# Substitutions in a minibinder against Listeria RimM

The target is ribosome maturation factor RimM from Listeria monocytogenes serotype 4b: MYNVGKIVNTHGLIGEIRVIATTDFPEERFQVGNTVYLFEKNSKKPEKLIIRSHRKHKNFDLLMFEGFTGIHQVERMKEGVLKIKEAQLTDLEENEFYFHEIIGCIVVTTDGEELGEITEILTPGANDVWVVKGSDKKEKLIPYIADVVKEININDKKITIEVMEGLLD

The starting design is a 79-residue minibinder: QPLTPEQLDRQLEKRESFIAESPFMKKALEESEEYKDFMKRLKADKDLDEYDYRLNLASFLNDFIVEQYYKKMAEAKSR

The predicted pose of the binder on its target:
Amino acid sequence: MYNVGKIVNTHGLIGEIRVIATTDFPEERFQVGNTVYLFEKNSKKPEKLIIRSHRKHKNFDLLMFEGFTGIHQVERMKEGVLKIKEAQLTDLEENEFYFHEIIGCIVVTTDGEELGEITEILTPGANDVWVVKGSDKKEKLIPYIADVVKEININDKKITIEVMEGLLD
Amino acid sequence: QPLTPEQLDRQLEKRESFIAESPFMKKALEESEEYKDFMKRLKADKDLDEYDYRLNLASFLNDFIVEQYYKKMAEAKSR
Repeated sequence: MYNVGKIVNTHGLIGEIRVIATTDFPEERFQVGNTVYLFEKNSKKPEKLIIRSHRKHKNFDLLMFEGFTGIHQVERMKEGVLKIKEAQLTDLEENEFYFHEIIGCIVVTTDGEELGEITEILTPGANDVWVVKGSDKKEKLIPYIADVVKEININDKKITIEVMEGLLD
Repeated sequence: QPLTPEQLDRQLEKRESFIAESPFMKKALEESEEYKDFMKRLKADKDLDEYDYRLNLASFLNDFIVEQYYKKMAEAKSR
């Protein structure tokens, strides 16, 4: 396994961590969707993490991980080391397929109501949220979670969601 | 790639507008002790610049919206 960074502290309240990169290629290694392996300060056991976000801040790389959305969940990671496997040195990311496939789809409810077209994906937070613009020009926010999104048909550019009374009014 | 400050502002405004236009979510946010505590901590954090502040707020409001969806769906299933 290859070192890519050291976690030196938390940052803010939403689960960002301050990392000192130990790789010459932080932009490639810390891409959203990449897998990294956390070795906590006193542990030899790797924990698999998936990068949710990456940005520069002063001399740090700020990372968030999928499933870790609060400071209390990431405090244990302080002084940990981030590593990757040798096979990951050549990996290619596919995150742009998700946005291209989803933007432009028509959203319908399980009741058959057409809500509109997905125009944007909002990314700050634990889950992506889709902006759906209807014929009334109103924008509705639909979380990309399994309890809401029931079917994605990319070929038909149609997404079926289940919503409850009062959420979208 | 990270959001530009302008993109972040736009995404934050969309969350704020959606909550404000939903009577259910507006009331739930106004009554949320978690939101009040979050805002208190956010304003007190001296390590956060303006971009950090907006990013933390946008993320919290996003997760709040998602939580309201879960609560409504759980209520429907329990009936």

The site on RimM is made mostly of loops and strands. It includes a stretch from E120 to N127, a largely hydrophobic surface formed by L141, P143, I145, V148, M164, L167 and L168 with acidic D147 alongside, and a patch around H11, L13 and R55. Binder helix 4 reaches all three areas, helix 1 lies against target L122 and L141, and helix 3 covers target L13.

All structures and binding outcomes here are computational predictions, not measurements. Each variant is made from, and compared with, the working design, meaning the best design so far. Substitutions always refer to the binder.

## S22N

Variant S22N is predicted to bind about as well as the starting design. S22 sits in a binder loop and only grazes target G166 and L167. The longer asparagine forms hydrogen bonds to the backbone of both. These bonds may do little more than replace bonds to water, which would explain the lack of a gain. The working design keeps S22.

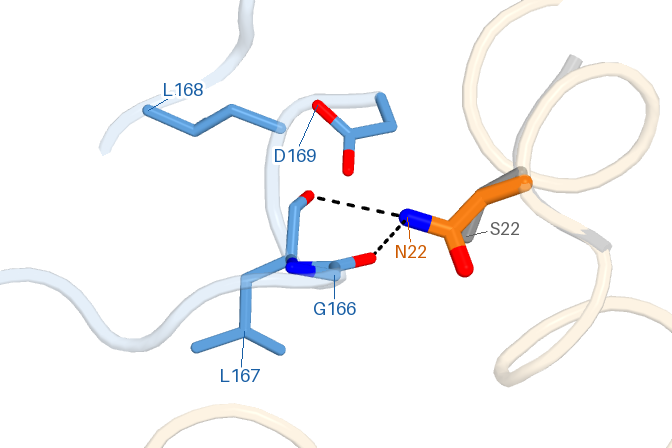
S22N beside target G166, L167, L168 and D169, with the old side chain in gray, the new one in orange and target residues in blue. The close-ups each come from a single predicted structure, whose polar contacts are dashed; the text counts only contacts that most of the models share.

## R10H

The prediction for R10H is a neutral change. In helix 1, binder R10 forms a salt bridge with target E120. The shorter, mostly uncharged histidine makes a hydrogen bond there instead, and binder K14 also loses its salt bridge to that glutamate. Charge pairing with target E120 therefore seems dispensable, at least while a polar contact remains. The substitution is not kept.

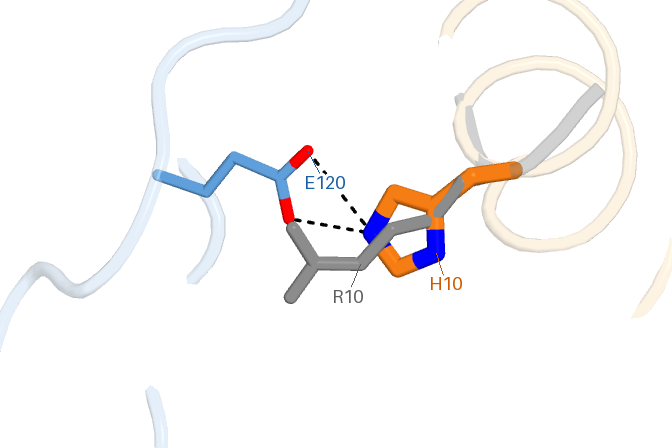
R10H shown with target E120.

## R41M

When R41M is introduced into the working design, predicted binding holds steady. Binder R41, in helix 3, rests against target L13, and methionine does the same. A leucine offers nonpolar surface, which the carbon chain of arginine and the flexible methionine can probably cover about equally well. The working design is unchanged.

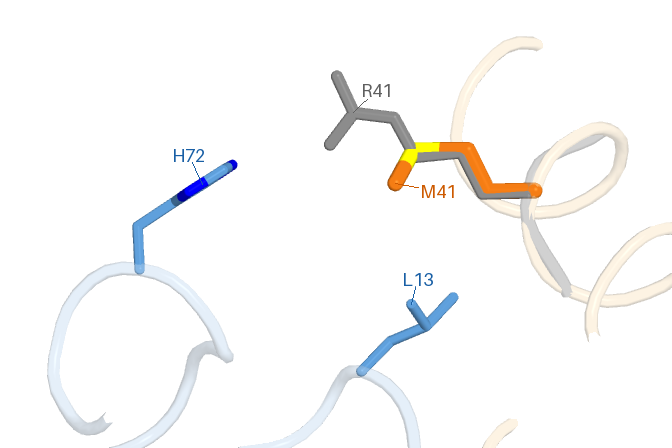
R41M with target L13 and H72.

## L55M

With L55M, the modelled binder is about as tight as the working design. Binder L55, in helix 4, touches target R55 and P124, whereas methionine retains only the proline contact. Elsewhere, the salt bridge from binder D47 to target R18 disappears, as does the contact between binder A76 and target M164. The lost contacts appear to contribute little, and L55 stays.

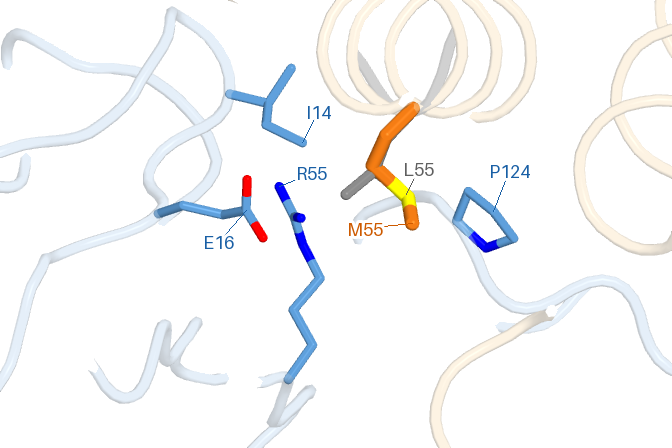
L55M among target I14, E16, R55 and P124.

## P2N+F18L

For P2N+F18L, computed binding shows a loss relative to the working design. Binder P2, in the N-terminal loop, lies against target R55, while F18 in helix 1 nestles among target K140, L141 and L168. The variant cannot be placed reliably on the target, so its new contacts are unknown.

Leucine may be too small to cover the surface that the aromatic ring covers, or the loop may need the rigidity of proline. Neither substitution is tested alone, so the loss cannot be assigned to one. Both are dropped.

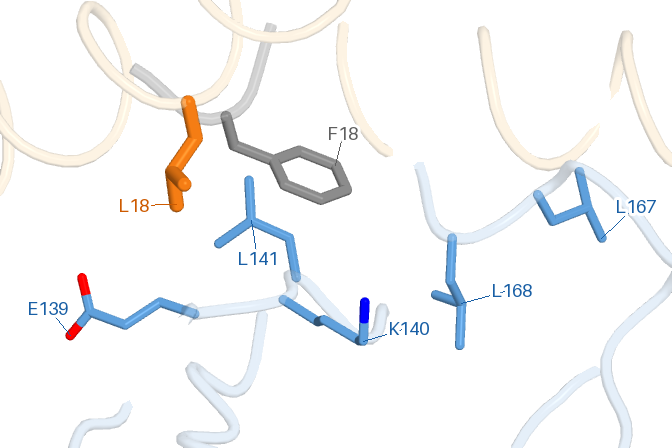
F18L with target E139, K140, L141, L167 and L168.

## N62M

Given N62M, the binder is expected to bind the target worse. Binder N62, in helix 4, fits against target P124 and G125 and hydrogen-bonds to the backbone of target N127. With methionine, no trustworthy arrangement of the complex emerges. A plausible reading is that a longer, nonpolar side chain suits this loop poorly, crowding it without offering a good partner for its backbone. N62 is retained.

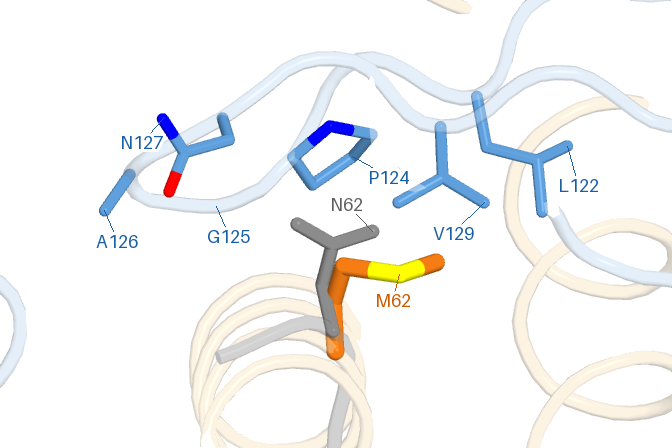
N62M beside target L122, P124, G125, A126, N127 and V129.

## N62S+K72Q

Variant N62S+K72Q behaves in the prediction as a binder equivalent to the working design. Both positions are in helix 4. Serine gives up the asparagine's contacts but makes its own hydrogen bond to the backbone of target P124. Binder K72 lies along target M164 and L167, and glutamine keeps only the M164 contact.

Read alongside N62M, this suggests that position 62 needs a compact polar side chain that can bond to the target's backbone, although K72Q could mask an effect of the serine. Neither substitution is carried forward.

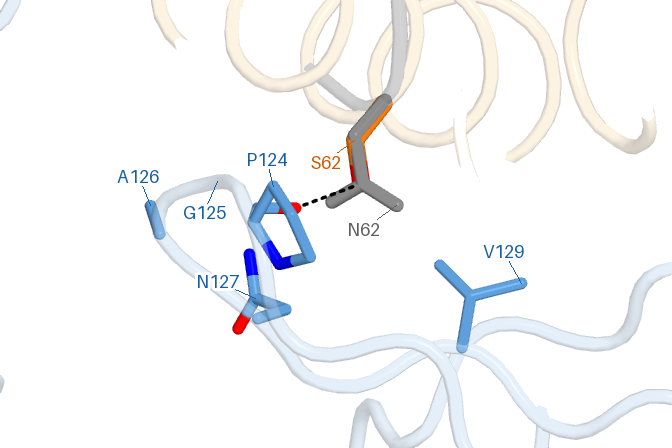
N62S beside target P124, G125, A126, N127 and V129.

## R15L

The prediction for R15L is an improvement. In helix 1, binder R15 leans on target L122 and hydrogen-bonds to the backbone of target P124. Leucine keeps the L122 contact, and binder S59 now bonds to the P124 backbone. Binder D63 and V66 also gain contacts with target G125 and N127, respectively. Against that, binder L3 leaves target P124 and binder D47 loses its salt bridge to target R18.

Leucine probably matches target L122 without the cost of partly burying a charge, and removing the long arginine may let helix 4 settle against the target loop. R15L enters the working design.

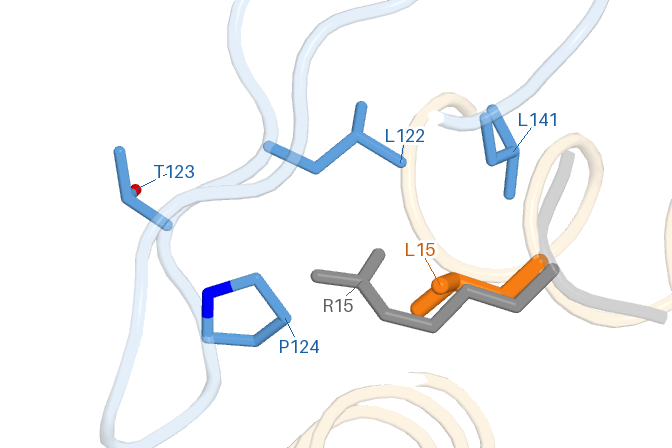
R15L with target L122, T123, P124 and L141.

## E21D

When E21D is added to the working design, modelled binding stays about the same. Binder E21, in helix 1, has no lasting contact with the target, and the shorter aspartate only brushes target D169. The salt bridge between binder D47 and target R18 returns without evident benefit, again suggesting that it matters little. E21D is not adopted.

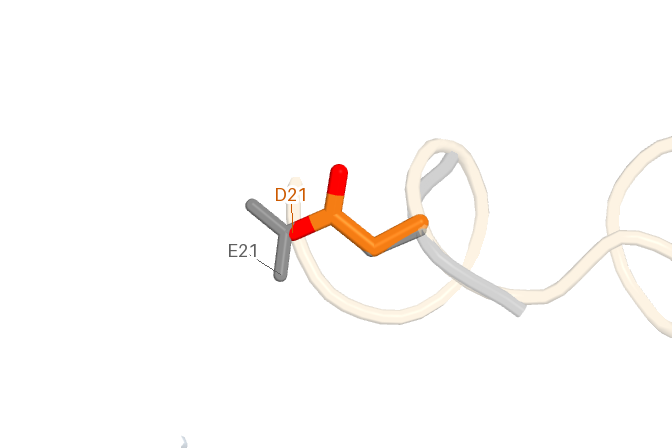
E21D, with no target residue near enough to be drawn.

## R41E

With R41E, the result is a predicted tighter binder than the working design. At this stage binder R41 makes only glancing contact with target L13, while glutamate sits more fully against it. No new salt bridge appears.

Methionine also contacted target L13 and brought no gain, though that was before R15L, so the contacts alone do not explain this result. The charge reversal may improve the wider electrostatics or the seating of helix 3. R41E joins R15L in the working design.

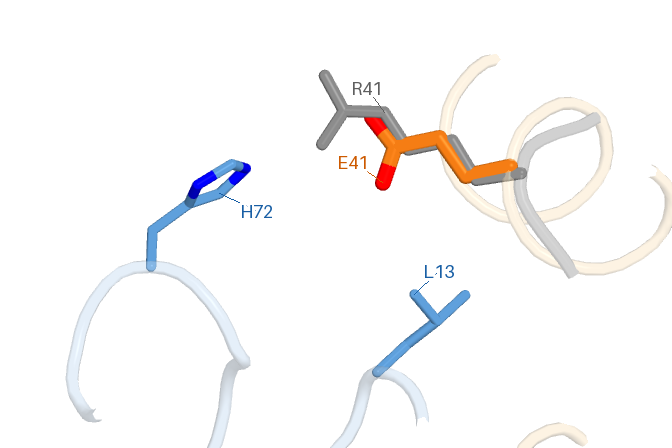
R41E with target L13 and H72.

## F38D+M73S

For F38D+M73S, computed binding shows a gain over the working design. In helix 3, binder F38 touches target L13, and the much smaller aspartate still does. In helix 4, binder M73 spans target D147, E162 and M164, whereas serine contacts only D147 and forms a hydrogen bond to it.

A hydroxyl is plausibly a better neighbor for that carboxylate than a long nonpolar chain. The contacts offer no clear reason for a benefit from F38D, but the two substitutions arrive together and their shares are unknown. Both are carried forward.

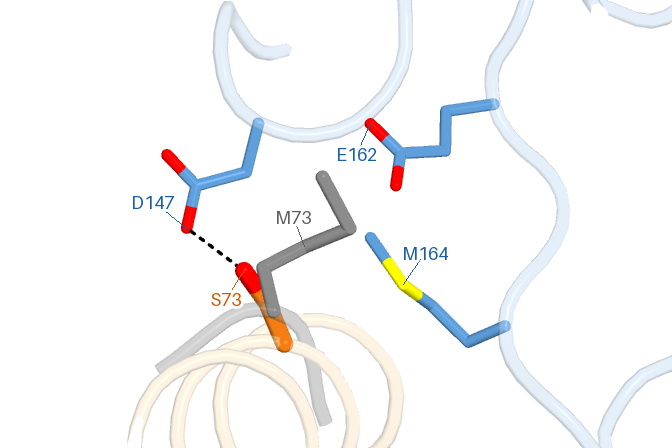
M73S with target D147, E162 and M164.

## Y69F

Given Y69F, the binder is expected to bind much as the working design does. Binder Y69, in helix 4, sets its ring against target P143, V148 and L167 and hydrogen-bonds to the backbone of target L141. Phenylalanine lacks that bond but keeps the ring contacts and adds target M164 and L168, while binder K72 loses touch with M164. Either the ring does most of the work or the added nonpolar contact offsets the missing bond. Y69 remains.

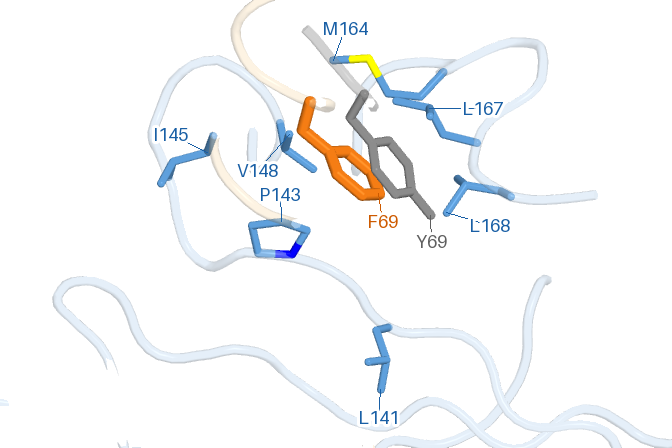
Y69F among target L141, P143, I145, V148, M164, L167 and L168.

## D52L

Variant D52L is modelled as roughly equal in binding to the working design. Binder D52, in helix 4, has a hydrogen bond to target H11 and a salt bridge to target R55. Leucine can form neither and finds no stable partner. The binder shifts on the target, its E41 and L42 leave target L13, and its D47 parts from target R18.

The contacts do not explain why so much is lost at no apparent cost, though the rest of the interface may be enough to hold the complex. The working design keeps D52.

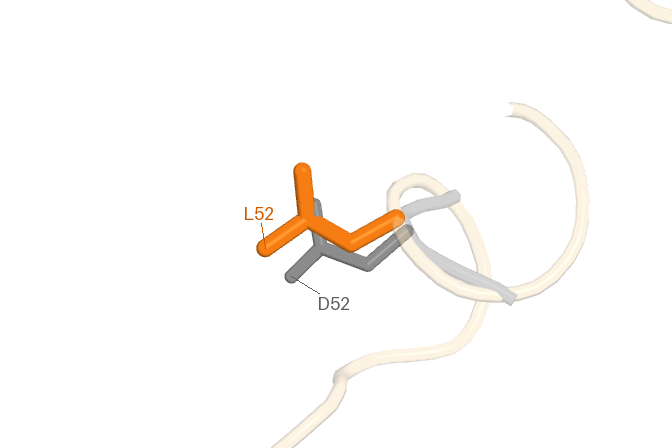
D52L, with the old binder overlaid on the new pose and no target residue near enough to be drawn.

## K77M

K77M amounts to a neutral change in predicted binding. Binder K77, late in helix 4, forms a salt bridge with target D147, and the uncharged methionine makes no persistent contact. Binder E41, D47 and L48 also lose their respective contacts with target L13, R18 and H11. The lysine's bridge may be worth little because water competes for charged groups at the edge of an interface. K77M is set aside.

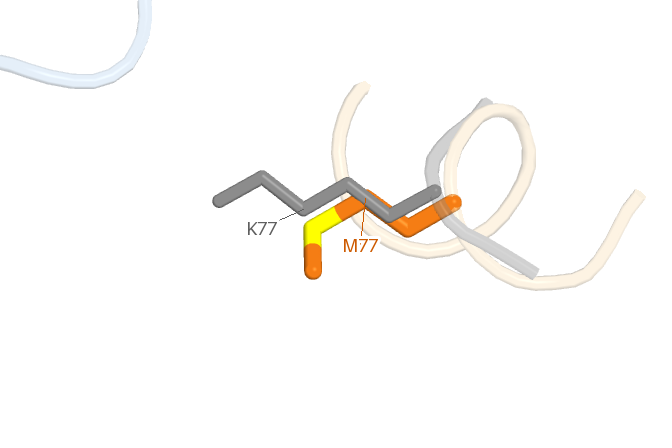
K77M, with the old binder superimposed on the new pose and no target residue within drawing range.

## S73I

When S73I is introduced into the working design, predicted binding declines. Isoleucine still touches target D147 and reaches target M164, but the serine's hydrogen bond to D147 is gone, and binder Y70 loses its contact with that aspartate. The branched, nonpolar side chain probably crowds the carboxylate while offering it no partner. This agrees with the gain from F38D+M73S, without showing that M73S alone caused it. S73 is retained.

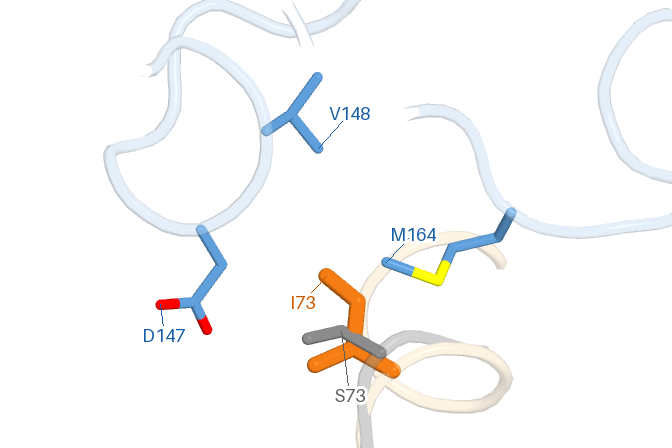
S73I with target D147, V148 and M164.

## R15L+F38D+R41E+M73S

The best design overall carries these four substitutions. It is predicted to be a far better binder than the starting design, and its interface is modelled with confidence.

Final sequence: QPLTPEQLDRQLEKLESFIAESPFMKKALEESEEYKDDMKELKADKDLDEYDYRLNLASFLNDFIVEQYYKKSAEAKSR

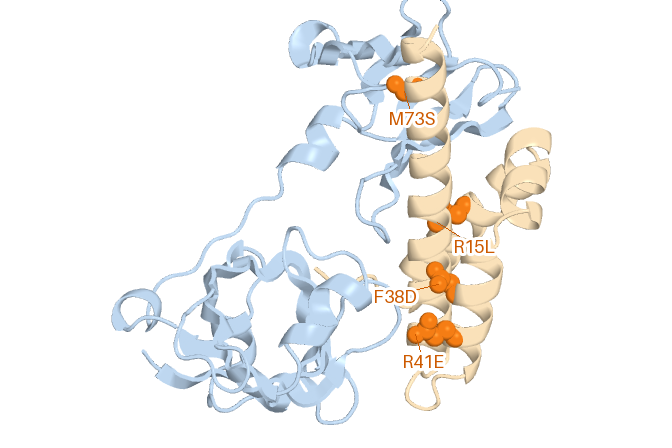
The final complex, with the target in pale blue, the binder in pale orange and the side chains of R15L, F38D, R41E and M73S as orange spheres.

## What RimM wants from a binder

The predictions favor a helix 4 that follows the target's P124 to N127 loop with compact polar side chains, as binder S59, N62 and D63 do through hydrogen bonds to its backbone. Further along, binder V66, Y69 and Y70 cover the nonpolar surface around target P143 and I145, with tyrosine or phenylalanine serving at position 69. Beside target D147, a small hydrogen-bond donor is favored at binder position 73.

In helix 1, the predictions prefer leucine to arginine at position 15, against target L122. In helix 3 they favor glutamate at 41 and accept aspartate at 38, the latter tested only with M73S. The salt bridges made by binder R10, D47, D52 and K77 each appear dispensable.

The changes to avoid are bulky nonpolar side chains facing polar target groups, as in N62M and S73I, and the combination P2N+F18L, which makes it prudent to keep both binder P2 and F18.